Biochemist: What surface of the target does the binder cover, and what are the starting sequences?

Structural biologist: The target is a bacterial DUF4019 domain-containing protein, and the site takes in part of its beta sheet, with nearby loops and a stretch of helix. The other chain is a 63-residue minibinder. None of these binders has been made or tested, so structures and binding outcomes alike are predictions.

Target: MKPVLLSLACFGLLNFLPAQAAAPDGVEKAKLAAQHWLALTDRQQYAQSWQQAAGFFKASIPQSTWVKALKTNRAPLGRLKSRQLKFSAFTKTLPKAPKGNYVLLHYRSVFERQANVTETVTTLLDKGGVWRVAGYSIQR

Starting binder: KIEMTLEKFWEIMKRIEDYMDRMEAKGHSFPSLGFEFDFDENRAYVVTEKQFLKLLKEVEESE

This is the structural model for those sequences.
């Protein structure tokens, strides 16, 4: 199984707890950003998923390369049937990425043509204090 | 901090996901669990040690 598209920024995972969330709203804002972004991929709006990603992500991979990767690896899975967030993780460090504020979101997803898919979304507190997607992987 | 290879880290996270799936099939709910980790190029470090170990023990007991 080939993972979709890990940008170099997306090797890692995870978070902290209840106390939690670095700021009370930070993790929740990251979850909302990931939900909105994933909806773009579910609607096959792959160019828009690149356009709305964090600056770090856009610097790591050209839009056309990204769109092609999702057409190859996400589109064949078919329509989303369910997606459940399993856990989230906060970290300030990711391998091969600048120090920052990251929330990793780990989903179990079922698609029309593939059950038991793991989607990992990495979000970053980007310029302007806005949480944006900085990485994405699919594993079956 | 608990330290492990990235390979071991991913293995443990997979086991946690499987545990959560089994418990959710029985009606248990896991809203997002909050952990904190640090990473370098080859290793993962668990910052939230007690929470992580407690969950891992639950996983092991369920297996």
């Amino acid at each position: 199984m080939k993972p979709v598209l890990l940008s170099l920024a997306c090797f890692g995972l995870l978070n902290f707890l209840p106390a939690q969330a670095a700021a009370p709203d930070g993790v929740e804002k990251a979850k909302l950003a990931a939900q909105h972004w994933l909806a773009l991929t579910d609607r096959q709006q792959y160019a828009q998923s690149w356009q709305q990603a964090a600056g770090f992500f856009k610097a790591s991979i050209p839009q056309s390369t990204w769109v092609k990767a999702l057409k190859t690896n996400r589109a064949p899975l078919g329509r989303l049937k369910s997606r459940q967030l399993k856990f989230s993780a906060f970290t300030k460090t990711l391998p091969k990425a600048p120090k920052g504020n990251y929330v990793l979101l780990h989903y179990r997803s079922v698609f029309e043509r593939q059950a038991n898919v793991t989607e990992t979304v990495t979000t970053l507190l980007d310029k302007g204090g806005v949480w944006r997607v900085a990485g994405y992987s699919i594993q079956r | 901090k608990i330290e492990m290879t990235l390979e071991k880290f991913w293995e443990i996270m997979k086991r946690i996901e499987d545990y959560m799936d089994r418990m959710e099939a029985k009606g248990h709910s896991f809203p997002s669990l909050g952990f904190e980790f640090d990473f370098d190029e080859n290793r993962a470090y668990v910052v939230t040690e007690k929470q992580f170990l407690k969950l891992l023990k639950e996983v092991e007991e369920s297996e």

Biochemist: Is there any binding penalty from glutamine in place of both Glu24 and Phe35 in the binder?

Structural biologist: Yes, a predicted penalty. Position 24 lies in the first helix and 35 in the second strand. The pair removes a charge and an aromatic ring, but neither this variant nor the starting design docks convincingly, so no contact explains the loss. The starting design remains the current lead.

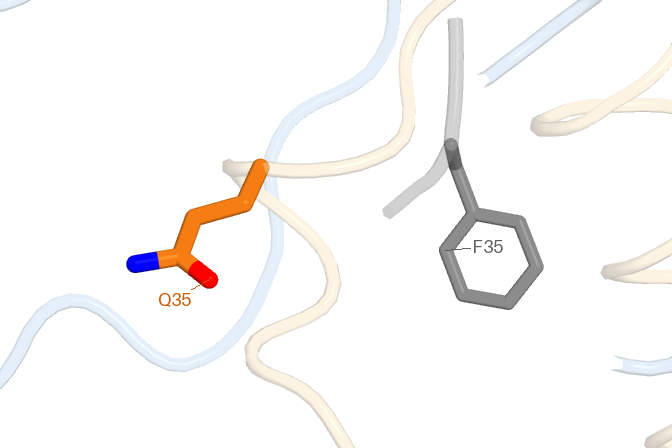
Glutamine in place of binder Phe35, with the old binder laid onto the new pose and no target residue near enough to draw; close-ups show old side chains in gray, new ones in orange and target residues in blue. Only one of the repeated predictions is pictured each time, with dashes for its possible hydrogen bonds; the text goes by what most predictions agree on, which may be fewer bonds.

Biochemist: Does glutamate in place of Gly34, in that same strand, compromise binding?

Structural biologist: No, it's predicted to match the current lead. It adds a charged side chain where there was none, but the binder's placement stays uncertain, and the change isn't kept.

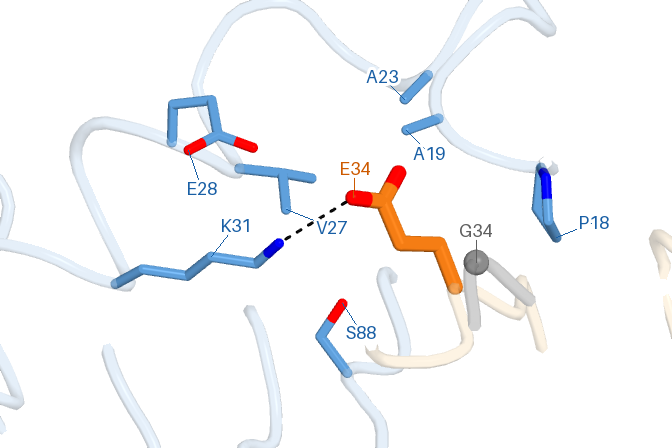
Glutamate in place of binder Gly34, with the old binder laid onto the new pose, near target Glu28, Lys31 and Ser88.

Biochemist: Is binding impaired by isoleucine in place of Phe9, in the first helix?

Structural biologist: No, predicted binding is preserved, without a gain. One hydrophobic side chain replaces another, and there's still no reliable pose to interpret. Phe9 stays.

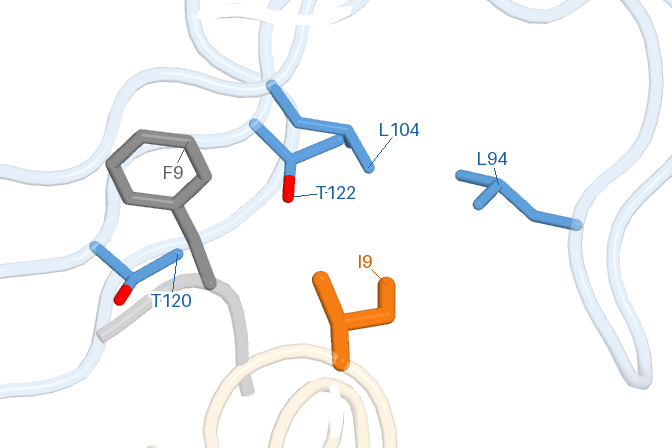
Isoleucine in place of binder Phe9, with the old binder laid onto the new pose, near target Leu94, Leu104, Thr120 and Thr122.

Biochemist: Does valine in place of Glu17, further along that helix, reduce binding?

Structural biologist: No, it increases predicted binding, and a well-defined pose emerges. Val17 rests against the target's Lys86 and Phe87. A compact, nonpolar side chain plausibly suits the ring and the hydrocarbon stem of the lysine better than a longer, charged one. This becomes the current lead.

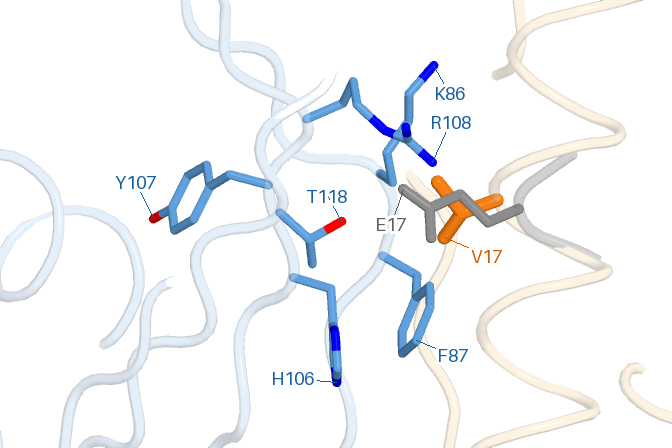
Valine in place of binder Glu17, with target Lys86, Phe87, His106 and Arg108.

Biochemist: Has binding improved with glutamate in place of Asp21 and leucine in place of Phe35?

Structural biologist: No, predicted binding has declined, and the pose is uncertain again. In the current lead, helix residue Asp21 forms salt bridges with the target's Lys86 and Arg108. Binder Phe35 lies against target Phe87 and Ala89, with backbone hydrogen bonds to Ser88 and Phe90. Both replacements look conservative, so reach or shape may matter, but the pair doesn't show at which position.

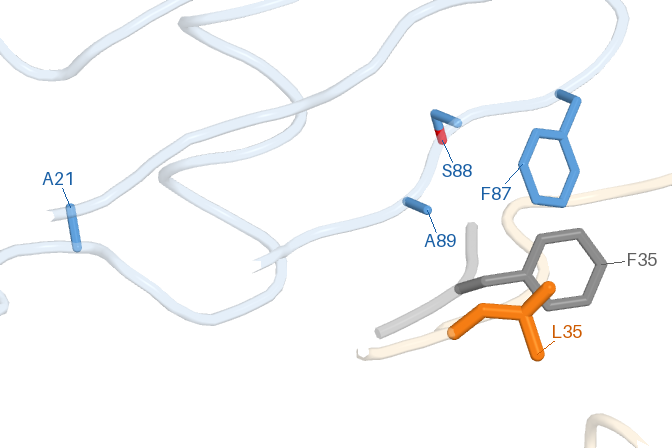
Leucine in place of binder Phe35, with target Ala21, Phe87, Ser88 and Ala89.

Biochemist: Which binds more strongly, the current lead or a variant with lysine in place of Phe35 and tryptophan in place of Phe39?

Structural biologist: The current lead, by prediction; the variant has no dependable pose. Phe39 sits in a binder loop, nestled against target Thr91, Thr93, Leu94 and Pro95, and its backbone hydrogen-bonds to Thr93. Tryptophan may be too large there, while lysine brings a charge to the nonpolar patch under position 35. Either could be responsible.

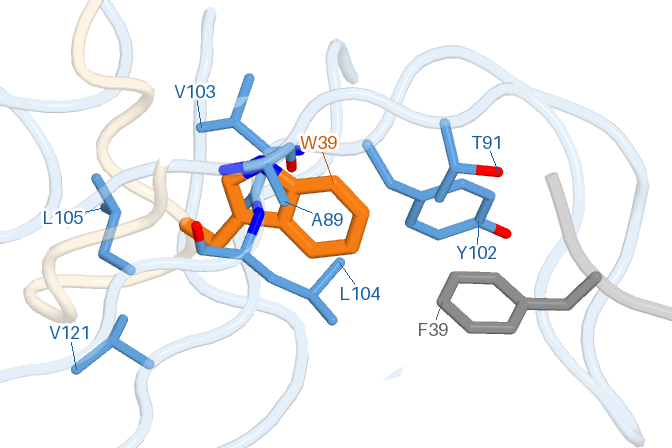
Tryptophan in place of binder Phe39, with the variant laid onto the earlier pose, near target Ala89, Thr91, Tyr102 and Leu104.

Biochemist: Any penalty from methionine in place of Glu24 together with serine in place of Asp38?

Structural biologist: Yes, the prediction shows a penalty and an unsettled pose. Binder Glu24 makes a hydrogen bond to target Gln84 and a salt bridge to Lys86, and methionine can't supply that charge pairing. Asp38, in the binder's second strand, only grazes target Thr91, Lys92 and Thr93. The lost salt bridge is a tempting explanation, but this step doesn't isolate it.

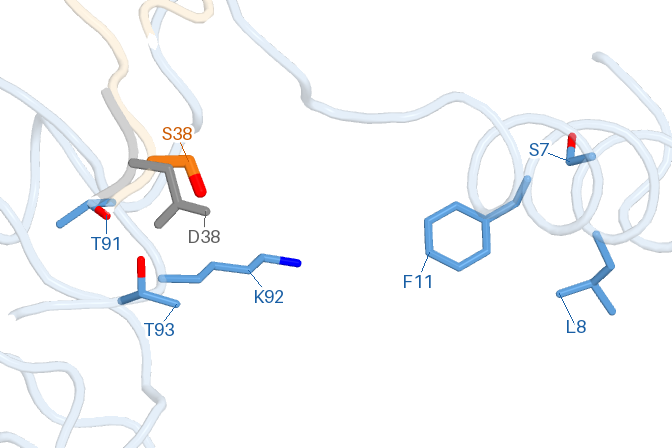
Serine in place of binder Asp38, with target Thr91, Lys92 and Thr93.

Biochemist: Does methionine in place of Phe35, with serine in place of Thr48, compromise binding?

Structural biologist: Yes, it compromises predicted binding, and the docking becomes unreliable. Thr48 is in a binder loop with no lasting target contact, so suspicion falls on position 35. Flexible methionine may not reproduce a flat ring's fit against target Phe87 and Ala89. Still, every replacement of Phe35 so far comes with a second change.

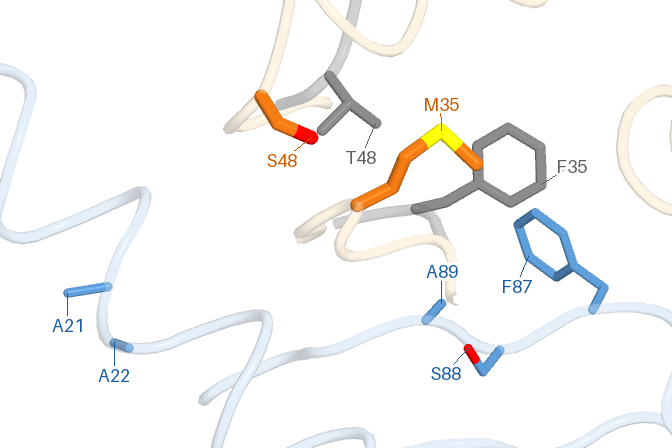
Methionine in place of binder Phe35 and serine in place of Thr48, with target Phe87, Ser88 and Ala89.

Biochemist: Is binding impaired by aspartate in place of Phe37?

Structural biologist: Yes, it's predicted to be impaired, with no clear pose left. This binder strand residue covers target Ala89 and makes backbone hydrogen bonds to Phe90 and Thr91. Aspartate puts a charge against a nonpolar surface and is also a poor strand former, so it probably undermines both the packing and the backbone pairing.

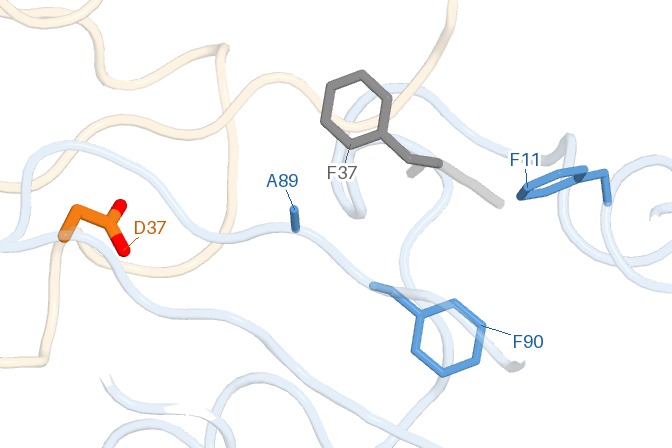
Aspartate in place of binder Phe37, with the variant laid onto the earlier pose, near target Phe11, Ala89 and Phe90.

Biochemist: Does leucine in place of Asp38 reduce binding?

Structural biologist: Yes, it reduces predicted binding, and the pose loses definition. Asp38's light brush with target residues 91 to 93 doesn't explain that. It might help shape the binder where the strand gives way to a loop. Since this position matters on its own, the earlier loss can't simply be assigned to Glu24.

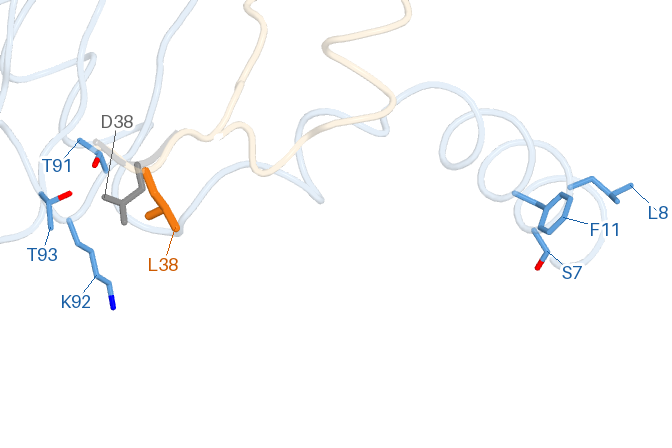
Leucine in place of binder Asp38, with target Thr91, Lys92 and Thr93.

Biochemist: Has binding improved with proline in place of Glu36?

Structural biologist: No, it's expected to decline, and the binder no longer docks convincingly. Glu36 leans on target Phe90, and it sits between Phe35 and Phe37, whose backbones pair with the target's strand. Proline lacks an amide hydrogen and restricts the backbone, so it likely distorts the strand in the middle of that pairing.

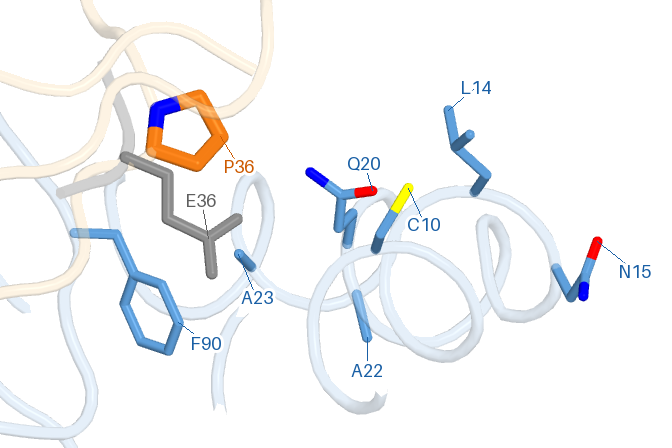
Proline in place of binder Glu36, with target Leu14, Asn15, Gln20 and Phe90.

Biochemist: How does phenylalanine in place of Lys1, plus serine in place of Val17, rank against the current lead?

Structural biologist: They look equivalent in the prediction. The binder's first residue has no steady hold on the target in either form. Ser17 trades valine's packing on target Lys86 and Phe87 for a hydrogen bond to His106. The pose shifts, so binder Ile16 reaches Phe87 while Glu24 loses its hydrogen bond to target Gln84. Gains and losses may cancel, and neither change is kept.

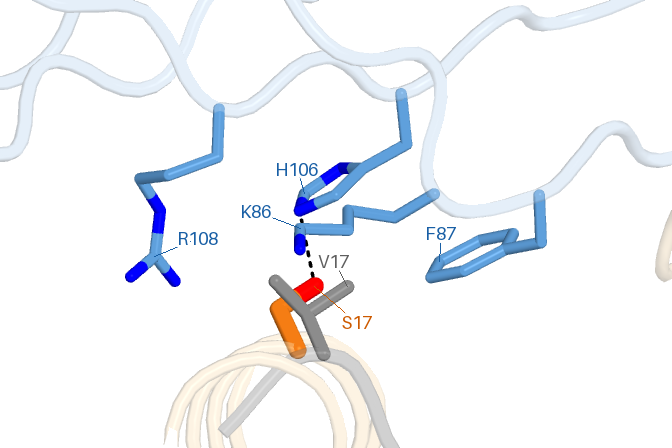
Serine in place of binder Val17, with target Lys86, Phe87, His106 and Arg108.

Biochemist: Is there a penalty from tyrosine in place of Asp21 with serine in place of Asp38?

Structural biologist: Yes, a computed penalty, and the pose is in doubt. Bulky, neutral tyrosine can't replace Asp21's salt bridges to target Lys86 and Arg108. But Asp38 is sensitive too, despite its slight contact, so the blame can't be divided.

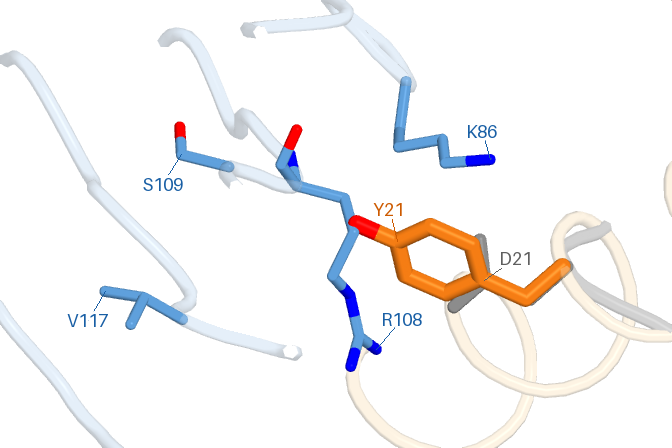
Tyrosine in place of binder Asp21, with the variant laid onto the earlier pose, near target Lys86, Arg108, Ser109 and Val117.

Biochemist: Does alanine in place of Val17 compromise binding?

Structural biologist: No, it's a large predicted improvement, and it becomes the current lead. Ala17 keeps the contact with target Lys86 but gives up Phe87. As the pose shifts, binder Ile16 takes up packing on Phe87 and Trp10 meets target Thr120. I infer that a smaller side chain lets the helix seat better, and alanine also favors helices. Serine is small too, but it's polar and a weaker helix former, which may be why that variant only holds level.

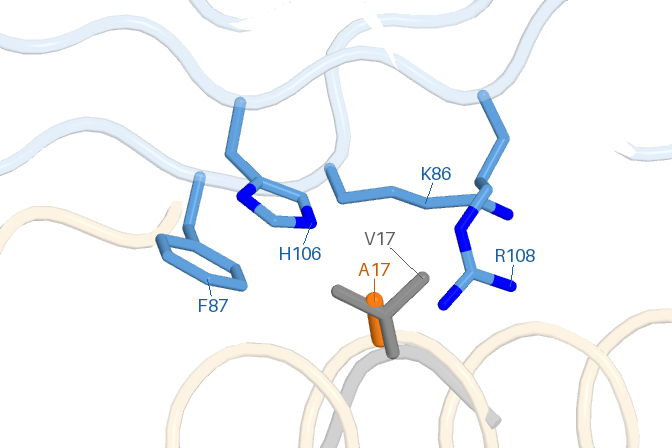
Alanine in place of binder Val17, with target Lys86, Phe87, His106 and Arg108.

Biochemist: Is binding impaired by lysine in place of Ala17 and glutamate in place of Leu33?

Structural biologist: Yes, predicted binding is severely impaired, and no credible pose remains. Lysine puts a long, positive side chain where alanine touches the target's own Lys86, inviting crowding and repulsion. Leu33, in the binder's second strand, makes a backbone hydrogen bond with target Ser88. Glutamate could still form that bond but might unsettle the strand. Both may contribute.

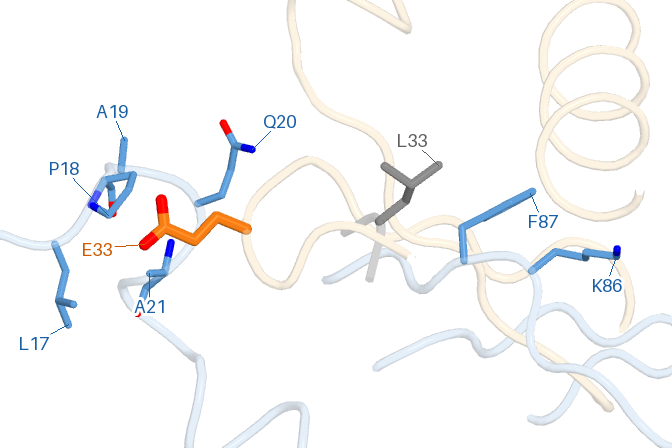
Glutamate in place of binder Leu33, with the variant laid onto the earlier pose, near target Gln20, Ala21, Lys86 and Phe87.

Biochemist: Does proline in place of Ser32, together with glutamate in place of Gly34, reduce binding?

Structural biologist: No, it greatly increases predicted binding, and both changes enter the current lead. In the loop before the binder's strand, Ser32's hydrogen bond to target Lys31 gives way to Pro32 packing on Leu85. Gly34 hardly touches target Ser88, whereas Glu34 comes close to Glu28, a like charge that shouldn't help. The pose also moves. Binder Phe9 and Trp10 gain target Phe87, and Trp10 gains His106 while leaving Leu104 and Thr120. Binder Leu6 leaves target Pro95.

Proline may stiffen the approach to the strand, and replacing glycine may steady the strand itself. Glu34 alone is neutral in the starting design, but that background has no settled pose, so neither change can claim the credit.

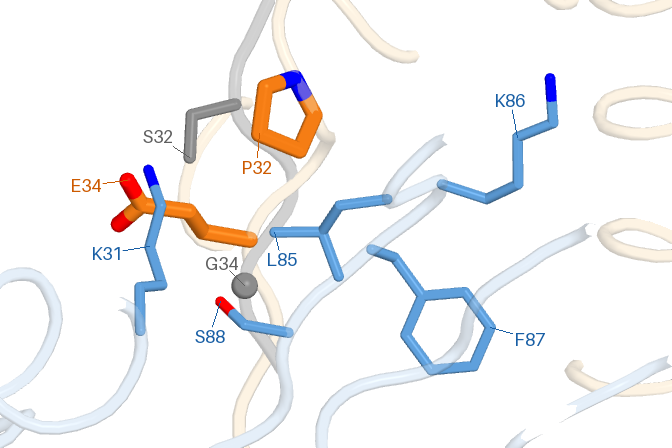
Proline in place of binder Ser32 and glutamate in place of Gly34, with target Lys31, Leu85, Lys86, Phe87 and Ser88.

Biochemist: Has binding improved with glutamine in place of Glu36?

Structural biologist: No, predicted binding is on a par. Both side chains rest on target Phe90, which suggests that the charge matters little as long as the packing and strand geometry survive. Glu36 stays.

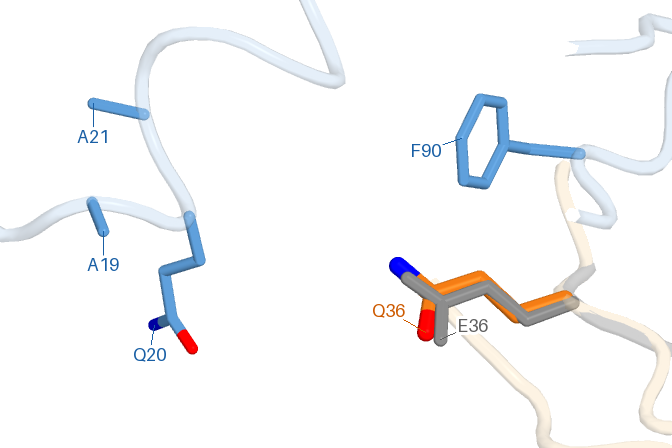
Glutamine in place of binder Glu36, with target Ala19, Gln20, Ala21 and Phe90.

Biochemist: Which is stronger, the current lead or the version with tryptophan in place of Phe37?

Structural biologist: Neither; they're modelled as equivalent. Tryptophan keeps the packing on target Ala89 and the backbone bonds to Phe90 and Thr91, and it also reaches Phe87 and Leu104. There seems to be room for a larger ring, but the added contact brings no evident gain. Phe37 stays.

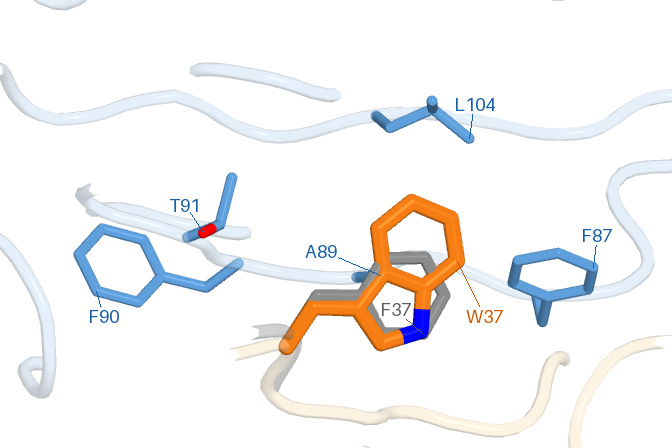
Tryptophan in place of binder Phe37, with target Phe87, Ala89, Phe90, Thr91 and Leu104.

Biochemist: So which design is best overall?

Structural biologist: The one carrying Ala17, Pro32 and Glu34. It's predicted to bind far better than the starting design, with a well-defined interface.

Final binder: KIEMTLEKFWEIMKRIADYMDRMEAKGHSFPPLEFEFDFDENRAYVVTEKQFLKLLKEVEESE

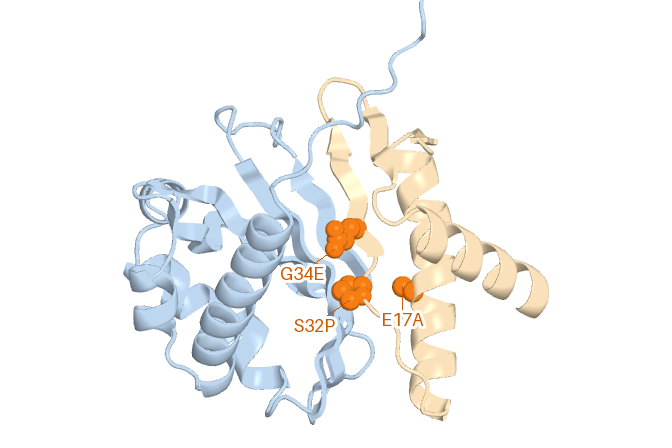
The whole final complex, with the target in pale blue, the binder in pale orange and the side chains that differ from the start as orange spheres.

Biochemist: And what does this target want from a binder?

Structural biologist: The predictions favor a strand that pairs with the target's backbone from Lys86 to Thr91, through binder Leu33, Phe35 and Phe37. They favor aromatic rings at 35 and 37 over the patch around target Ala89, and phenylalanine at 39 against the loop bearing Leu94 and Pro95. Binder position 36 takes glutamate or glutamine on target Phe90. Pro32, resting on target Leu85, is favored in combination with Glu34.

On the helix, the favored arrangement gathers binder Phe9, Trp10 and Met13 around target Phe87. Acidic side chains at 18, 21 and 24 meet target Lys86 and Arg108, with Met20 packing on Lys86. Position 17 does best with alanine, apparently by leaving room for the helix to settle.

The predictions argue against a long, charged residue at 17, aspartate at 37, proline at 36 within the paired strand, and replacing Asp38, however lightly it touches. Variants that alter Asp21, Glu24, Leu33, Phe35 or Phe39 also fare worse, though those warnings all rest on paired changes.